# Substitutions in a minibinder against a single-stranded DNA-binding protein

The target was a single-stranded DNA-binding protein from Bacteroidota.

Target sequence: MEVNSRKKKNMKTNHVLLIGYVGKELEIKETENSCKRVSIRMATHYLQKNEIGEKKFNTVWHDIVAWNEKAEYAERSFVKGSKIMVDGSIEYRKYLDRSGHTRYIVQIKAHSLINLDR

Starting minibinder: GVEIRMRAEYDPEIGELRAVITFRDLNNGKTYELDVFLRAYRRGSSLKDLDSLILIVPLDDDEESMSDEVLEKVEEVDRKINEEVIELVLQ

In silico complex, binder last:
Amino acid sequence: MEVNSRKKKNMKTNHVLLIGYVGKELEIKETENSCKRVSIRMATHYLQKNEIGEKKFNTVWHDIVAWNEKAEYAERSFVKGSKIMVDGSIEYRKYLDRSGHTRYIVQIKAHSLINLDR
Amino acid sequence: GVEIRMRAEYDPEIGELRAVITFRDLNNGKTYELDVFLRAYRRGSSLKDLDSLILIVPLDDDEESMSDEVLEKVEEVDRKINEEVIELVLQ
């Protein structure tokens, strides 16, 4: 019997779904391979209990990255204050800073983006 | 086969759900977990009044050790979480 060459799925990312608001102007960049990249700083809000049981309003900020077609959609559709939905995955990236030190950052790679204001 | 179990805690005062879904491979006894964290903040009673949502479903890094049958069940449950989570929060 045969073989099989069934391909194993290579899924090593966390699944994330967010609804919240764009917190500042989008950062747009075109890379060396003509890929378009948009960075979105997104806020979500939640209630948390303090030590004496009182509810406190908190904000969590997320760094979202969108590429190519999704970047173009975000560029034409999102402004500061837009209510959006993001379906994506968490990515861990490393880079060298200007001093030559390795740095690590956490971003959410967008798989789907929707403007909920419209 | 695969045995699936779930344990969940919900705090309606802050809109927080935490759940652990355990998958046990019945061929070798190994177990794997999906951890589900959900926070939702609503300003009213309808879905359009949902102000913010955070849903994170981390997948265990032992994915390479999963059989195809276990992996298929994990992916099926992950898709169902997306489809049903808003309904659970709105109860």

All structures and binding outcomes described here were predicted by computation, and none was measured in the laboratory.

## The pairing strand and its neighbours

In the first trial, I14R+L53R+E64D was predicted to bind far more weakly than the starting design, which remained the baseline. The binder's Leu53, on its fourth strand, had paired backbone to backbone with the target's Ile19 and rested against target Leu17 and Ile19. In the binder's loops, Ile14 had lain against target Leu47, Gln48, Lys49 and Lys55, whereas Glu64 had no lasting partner. The variant could not be placed reliably. Arginine probably suited one or both hydrophobic positions poorly, since burying a charge is costly.

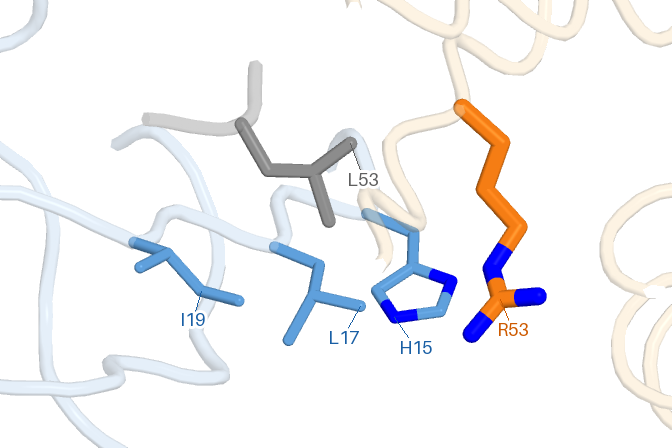
L53R beside target His15, Leu17 and Ile19, with the variant laid onto the earlier pose, the old side chain gray, the new one orange and target residues blue. These views use one predicted model apiece and draw its polar contacts as dashes; a bond that most other predictions lack is treated as absent in the text.

S52F+V57Y+L59S was about level with the baseline by the score and was not retained. The binder's Ser52 had touched target Thr44 and hydrogen-bonded to His45. In a shifted pose, Phe52 instead met target Leu17 and paired with the backbone of Ile19, as binder Leu53 had done. Tyr57 leaned on target Asn14 in place of the backbone pairing with His15, and Ser59 lost the bond to Asn14. New contacts, including those from binder Lys48 to target Lys83 and Asp117, may have offset the losses.

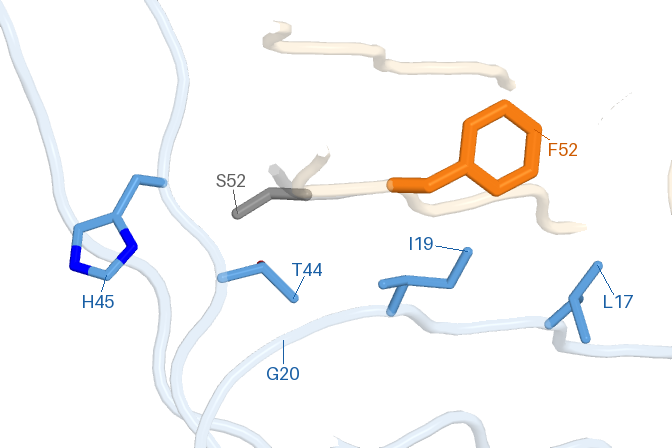
S52F with target Leu17, Ile19, Thr44 and His45.

With L55F+L71M, the modelled interface deteriorated. Like the leucine before it, the binder's Phe55 paired with the backbone of target Leu17 and lay against that residue, while position 71 lost only a glancing contact with target Lys9. Binder Val57 even gained packing against target His15. These contacts did not explain the decline, although a rigid ring may have fitted less well than leucine.

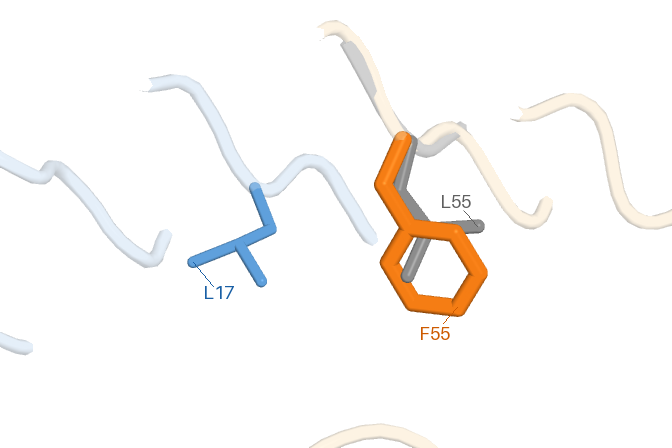
L55F next to target Leu17.

S52E+V57T+L59T was far inferior by the score. No dependable complex emerged to compare with the baseline, in which binder Ser52 bonded to target His45, and the backbones of Val57 and Leu59 bonded to target His15 and Asn14. Threonine can make the same backbone bonds, so the cause may have been the new charge at position 52 or the reduced hydrophobicity of the strand.

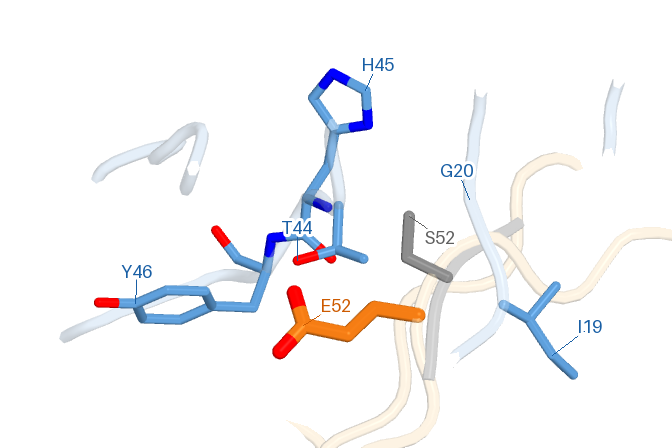
S52E among target Ile19, Thr44, His45 and Tyr46.

Much weaker binding was predicted for R39V+L55S. The substitutions shortened the binder side chains that had met target Tyr46 and Leu17, respectively, and the binder's position became uncertain. Serine offers little nonpolar surface to a leucine, which plausibly undermined the strand pairing, but the loss of Arg39 could also have contributed.

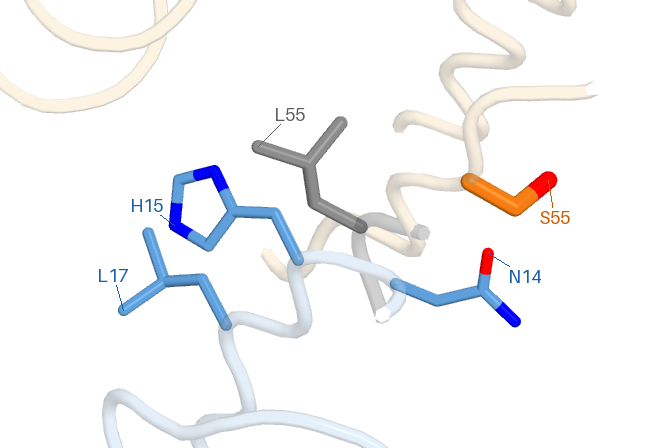
L55S near target Asn14, His15 and Leu17, with the variant superimposed on the earlier pose.

## The loop facing target Lys49

The single substitution E13G was inferior by the score. The binder's Glu13 had lain along target Lys49 and formed a salt bridge with it. Gly13 replaced these contacts with a hydrogen bond between the backbones, and neighbouring Ile14 lost touch with target Lys55. The new bond apparently did not make up for the missing charge pair, and glycine may also have loosened the loop.

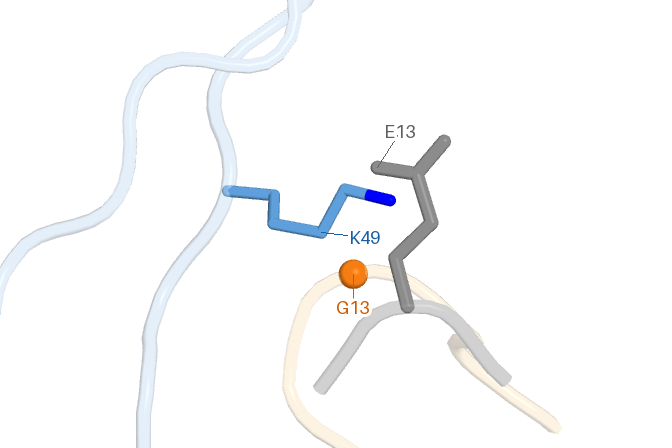
E13G opposite target Lys49, with the old binder laid onto the new pose.

E13M+L55F+E63N was predicted to bind more weakly than the baseline. The binder's Met13 contacted target Lys49 and Asn50 and bonded to the lysine's backbone, but could form no salt bridge, while binder Ile14 lost its packing with target Lys49 and Lys55. Phe55 preserved the contacts with target Leu17, and position 63 still only brushed the target. The result was consistent with a preference for an acid at position 13, though the other substitutions prevented a firm attribution.

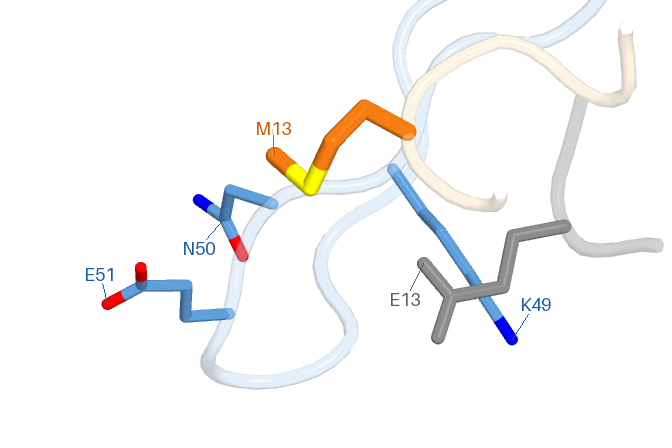
E13M with target Lys49, Asn50 and Glu51, the old binder superimposed on the new pose.

## Contacts with target Tyr21, His45 and Leu17

The modelled interface deteriorated sharply with D11E+D51N+S52T. In the baseline, binder Asp11 had formed a salt bridge with target Lys49, Asp51 had hydrogen-bonded to target Tyr21 and His45, and Ser52 had also bonded to that histidine. Each substitution was conservative, yet together they left no trustworthy pose. Polar contacts depend on distance and direction, so a longer acid, a neutral amide or an added methyl group could each have disturbed them.

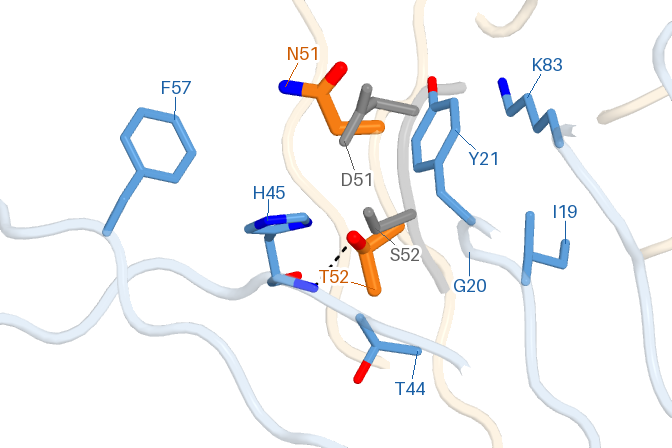
D51N+S52T amid target Tyr21, Thr44, His45 and Lys83.

L55A+E63D was far inferior to the baseline by the score. The binder's Glu63 had merely grazed the target's lysine-rich N-terminal stretch, whereas Leu55 had sat against target Leu17 within the paired strand. With no reliable structure for the variant, the cause could only be inferred, but trimming leucine to a methyl group seemed the likelier one.

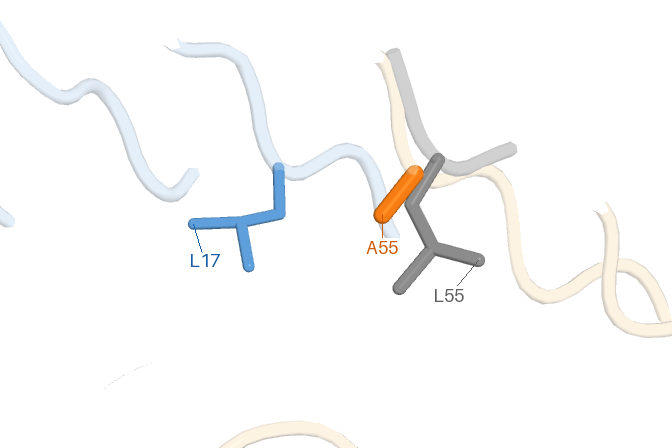
L55A beside target Leu17.

D51Y alone was predicted to bind far more weakly. Binder Asp51 had bridged target Tyr21 and His45 through hydrogen bonds, and with tyrosine in its place no convincing binding mode remained. This trial isolated the position and suggested that a bulky, neutral ring could not stand in for a compact carboxylate there.

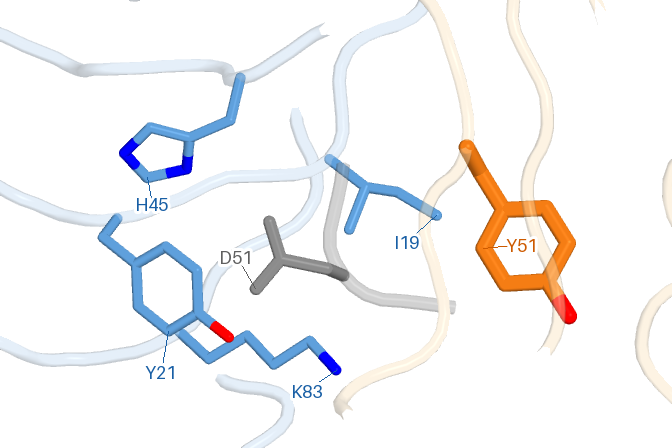
D51Y near target Ile19, Tyr21, His45 and Lys83, with the variant laid onto the earlier pose.

Under Y41S+L50A+L55Q, the modelled interface deteriorated greatly. The binder's Tyr41 had nestled against target His45, Leu47 and Phe57, the backbone of Leu50 had bonded to target Lys83, and Leu55 had covered target Leu17. The variant could not be positioned with any certainty. Removing an aromatic ring and making position 55 polar probably weakened separate packing sites, although their shares could not be distinguished.

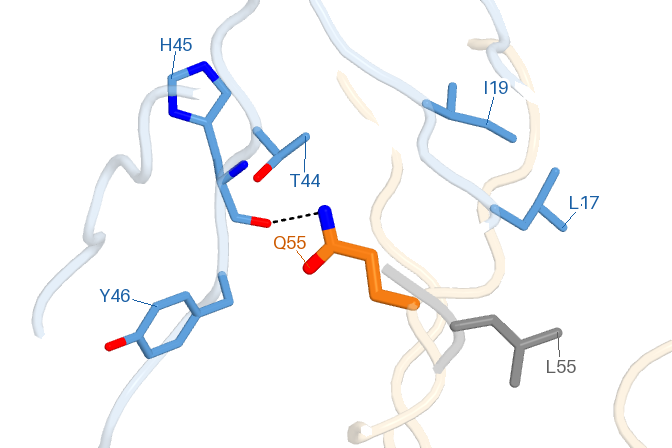
L55Q with target Leu17, Ile19, Thr44, His45 and Tyr46.

## The helix and strand beside target His15

V57I+N82L was predicted to bind more tightly and became the new baseline. The binder's Ile57 kept the backbone pairing with target His15. On the binder's helix, Asn82 had touched and hydrogen-bonded to that histidine, whereas Leu82 settled against target Leu17. Extending the hydrophobic contact may have been worth more than the hydrogen bond, but neither substitution was tested alone.

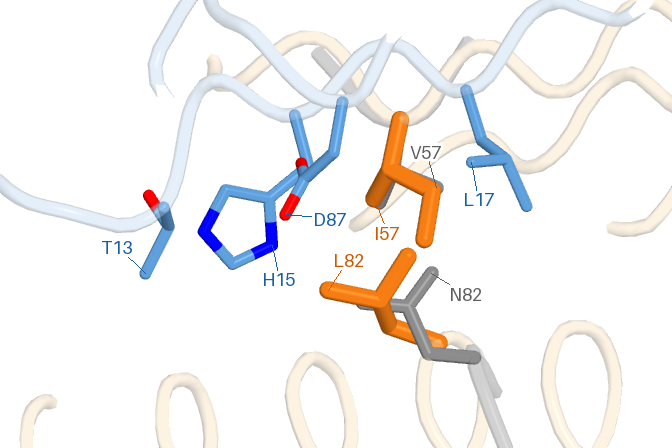
V57I+N82L beside target Thr13, His15, Leu17 and Asp87.

Added to this baseline, D78K was superior by the score and was also carried forward. Binder Asp78 had lain against target His15 and hydrogen-bonded to it, while Lys78 only skimmed target Thr13 and His15. Binder Leu82 also lost its contact with target Leu17. The gain belonged to this substitution, but the contacts did not account for it.

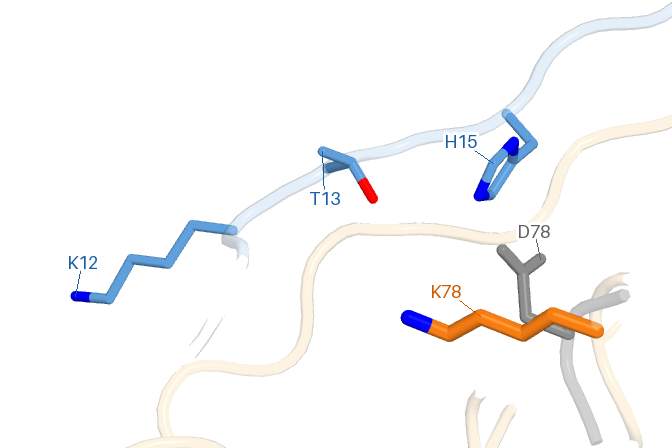
D78K near target Lys12, Thr13 and His15.

## The flanking loops and the central strand

R39F+L50W was predicted to bind more weakly than the updated baseline and was discarded. Binder Phe39 scarcely reached target Tyr46, against which arginine had rested, while Trp50 maintained the backbone bond to target Lys83. Binder Asp51 and Ser52 both lost hydrogen bonds to target His45, suggesting that one or both new rings had disturbed that polar site.

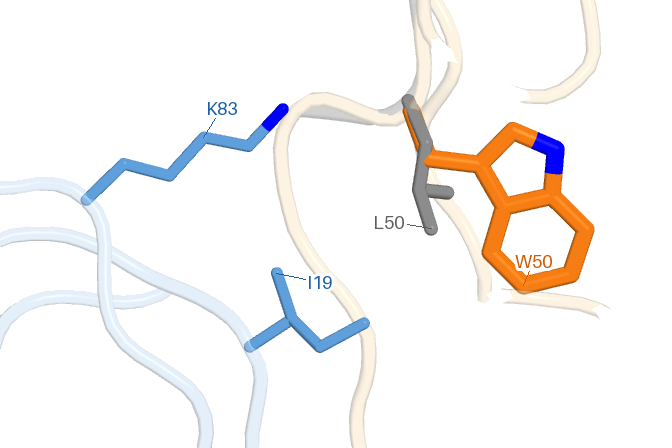
L50W with target Ile19 and Lys83.

E13D left predicted binding essentially unchanged, and the baseline kept its glutamate. The binder's Asp13 preserved both the packing and the salt bridge with target Lys49, so charge appeared to matter more than length. Binder Ile14 again parted from target Lys55, this time without evident cost, which made that loss an unlikely explanation for the earlier E13G result.

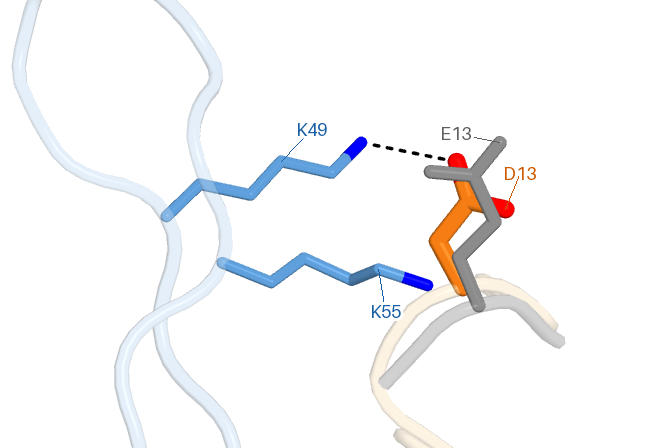
E13D alongside target Lys49 and Lys55.

With I54V+P58Q+E72D, the modelled interface improved, and all three substitutions were kept. Binder Val54 met target Leu18 and Thr44 as isoleucine had. Gln58 lightly touched target Thr13, Asn14 and Ile90, where proline had grazed only Asn14, and position 72 still lacked a steady partner. Elsewhere, binder Tyr41 and Asp51 gained packing against target Tyr46 and His45, respectively, while binder Ser52 lost a hydrogen bond to that histidine and binder Val85 and Ile86 left target Leu17. Proline lacks a backbone NH and fits strands poorly, so its removal may have helped, but the trial did not isolate it.

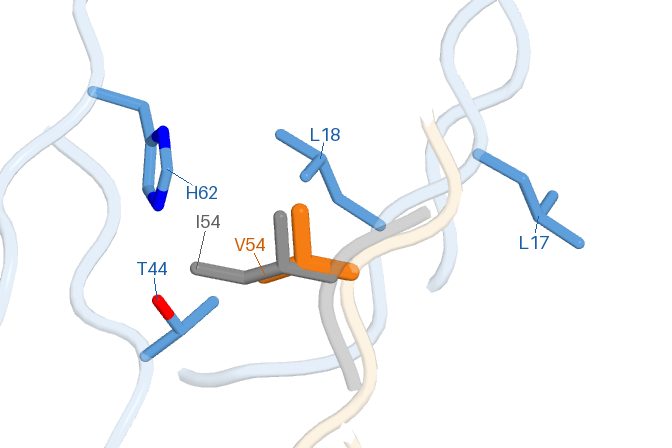
I54V among target Leu17, Leu18, Thr44 and His62.

## The interface as a whole

The best design carried I54V+V57I+P58Q+E72D+D78K+N82L. It was predicted to bind far more tightly than the starting design, and its interface was modelled with confidence.

Final sequence: GVEIRMRAEYDPEIGELRAVITFRDLNNGKTYELDVFLRAYRRGSSLKDLDSLVLIIQLDDDEESMSDEVLDKVEEVKRKILEEVIELVLQ

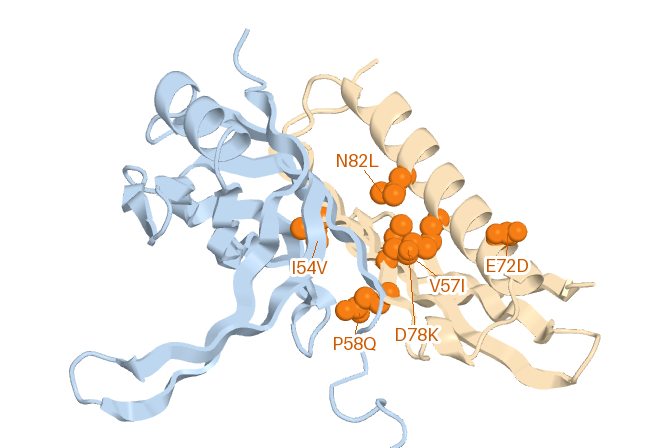
The whole final complex, with the target pale blue, the binder pale orange and the side chains that differ from the start as orange spheres.

The predictions favored a binder strand whose Leu53, Leu55, Ile57 and Leu59 paired with the backbones of target Ile19, Leu17, His15 and Thr13. Aliphatic side chains at binder positions 53 to 56 covered the target's hydrophobic run from Val16 to Ile19. Every variant that replaced Leu55 fared worse, although none changed it alone. On the binder's helix, lysine was preferred to aspartate at position 78, and nonpolar Leu82 and Val89 finished against target His15 and Ile19.

Around this core, the predictions favored a compact acid at binder position 51 for target Tyr21 and His45, and an acid of either length at position 13, which joined Asp11 in pairing with target Lys49. The best design also retained the small, polar Ser52 by target His45, the aromatic Tyr41 against target His45 to Leu47 and Phe57, Arg39 on target Tyr46, and Ile14 on target Leu47. Single substitutions argued against tyrosine at binder position 51 and glycine at 13. Combined substitutions argued, less decisively, against arginine at the hydrophobic positions 14 and 53, small, polar or aromatic residues at 55, and aromatic rings at 39 and 50.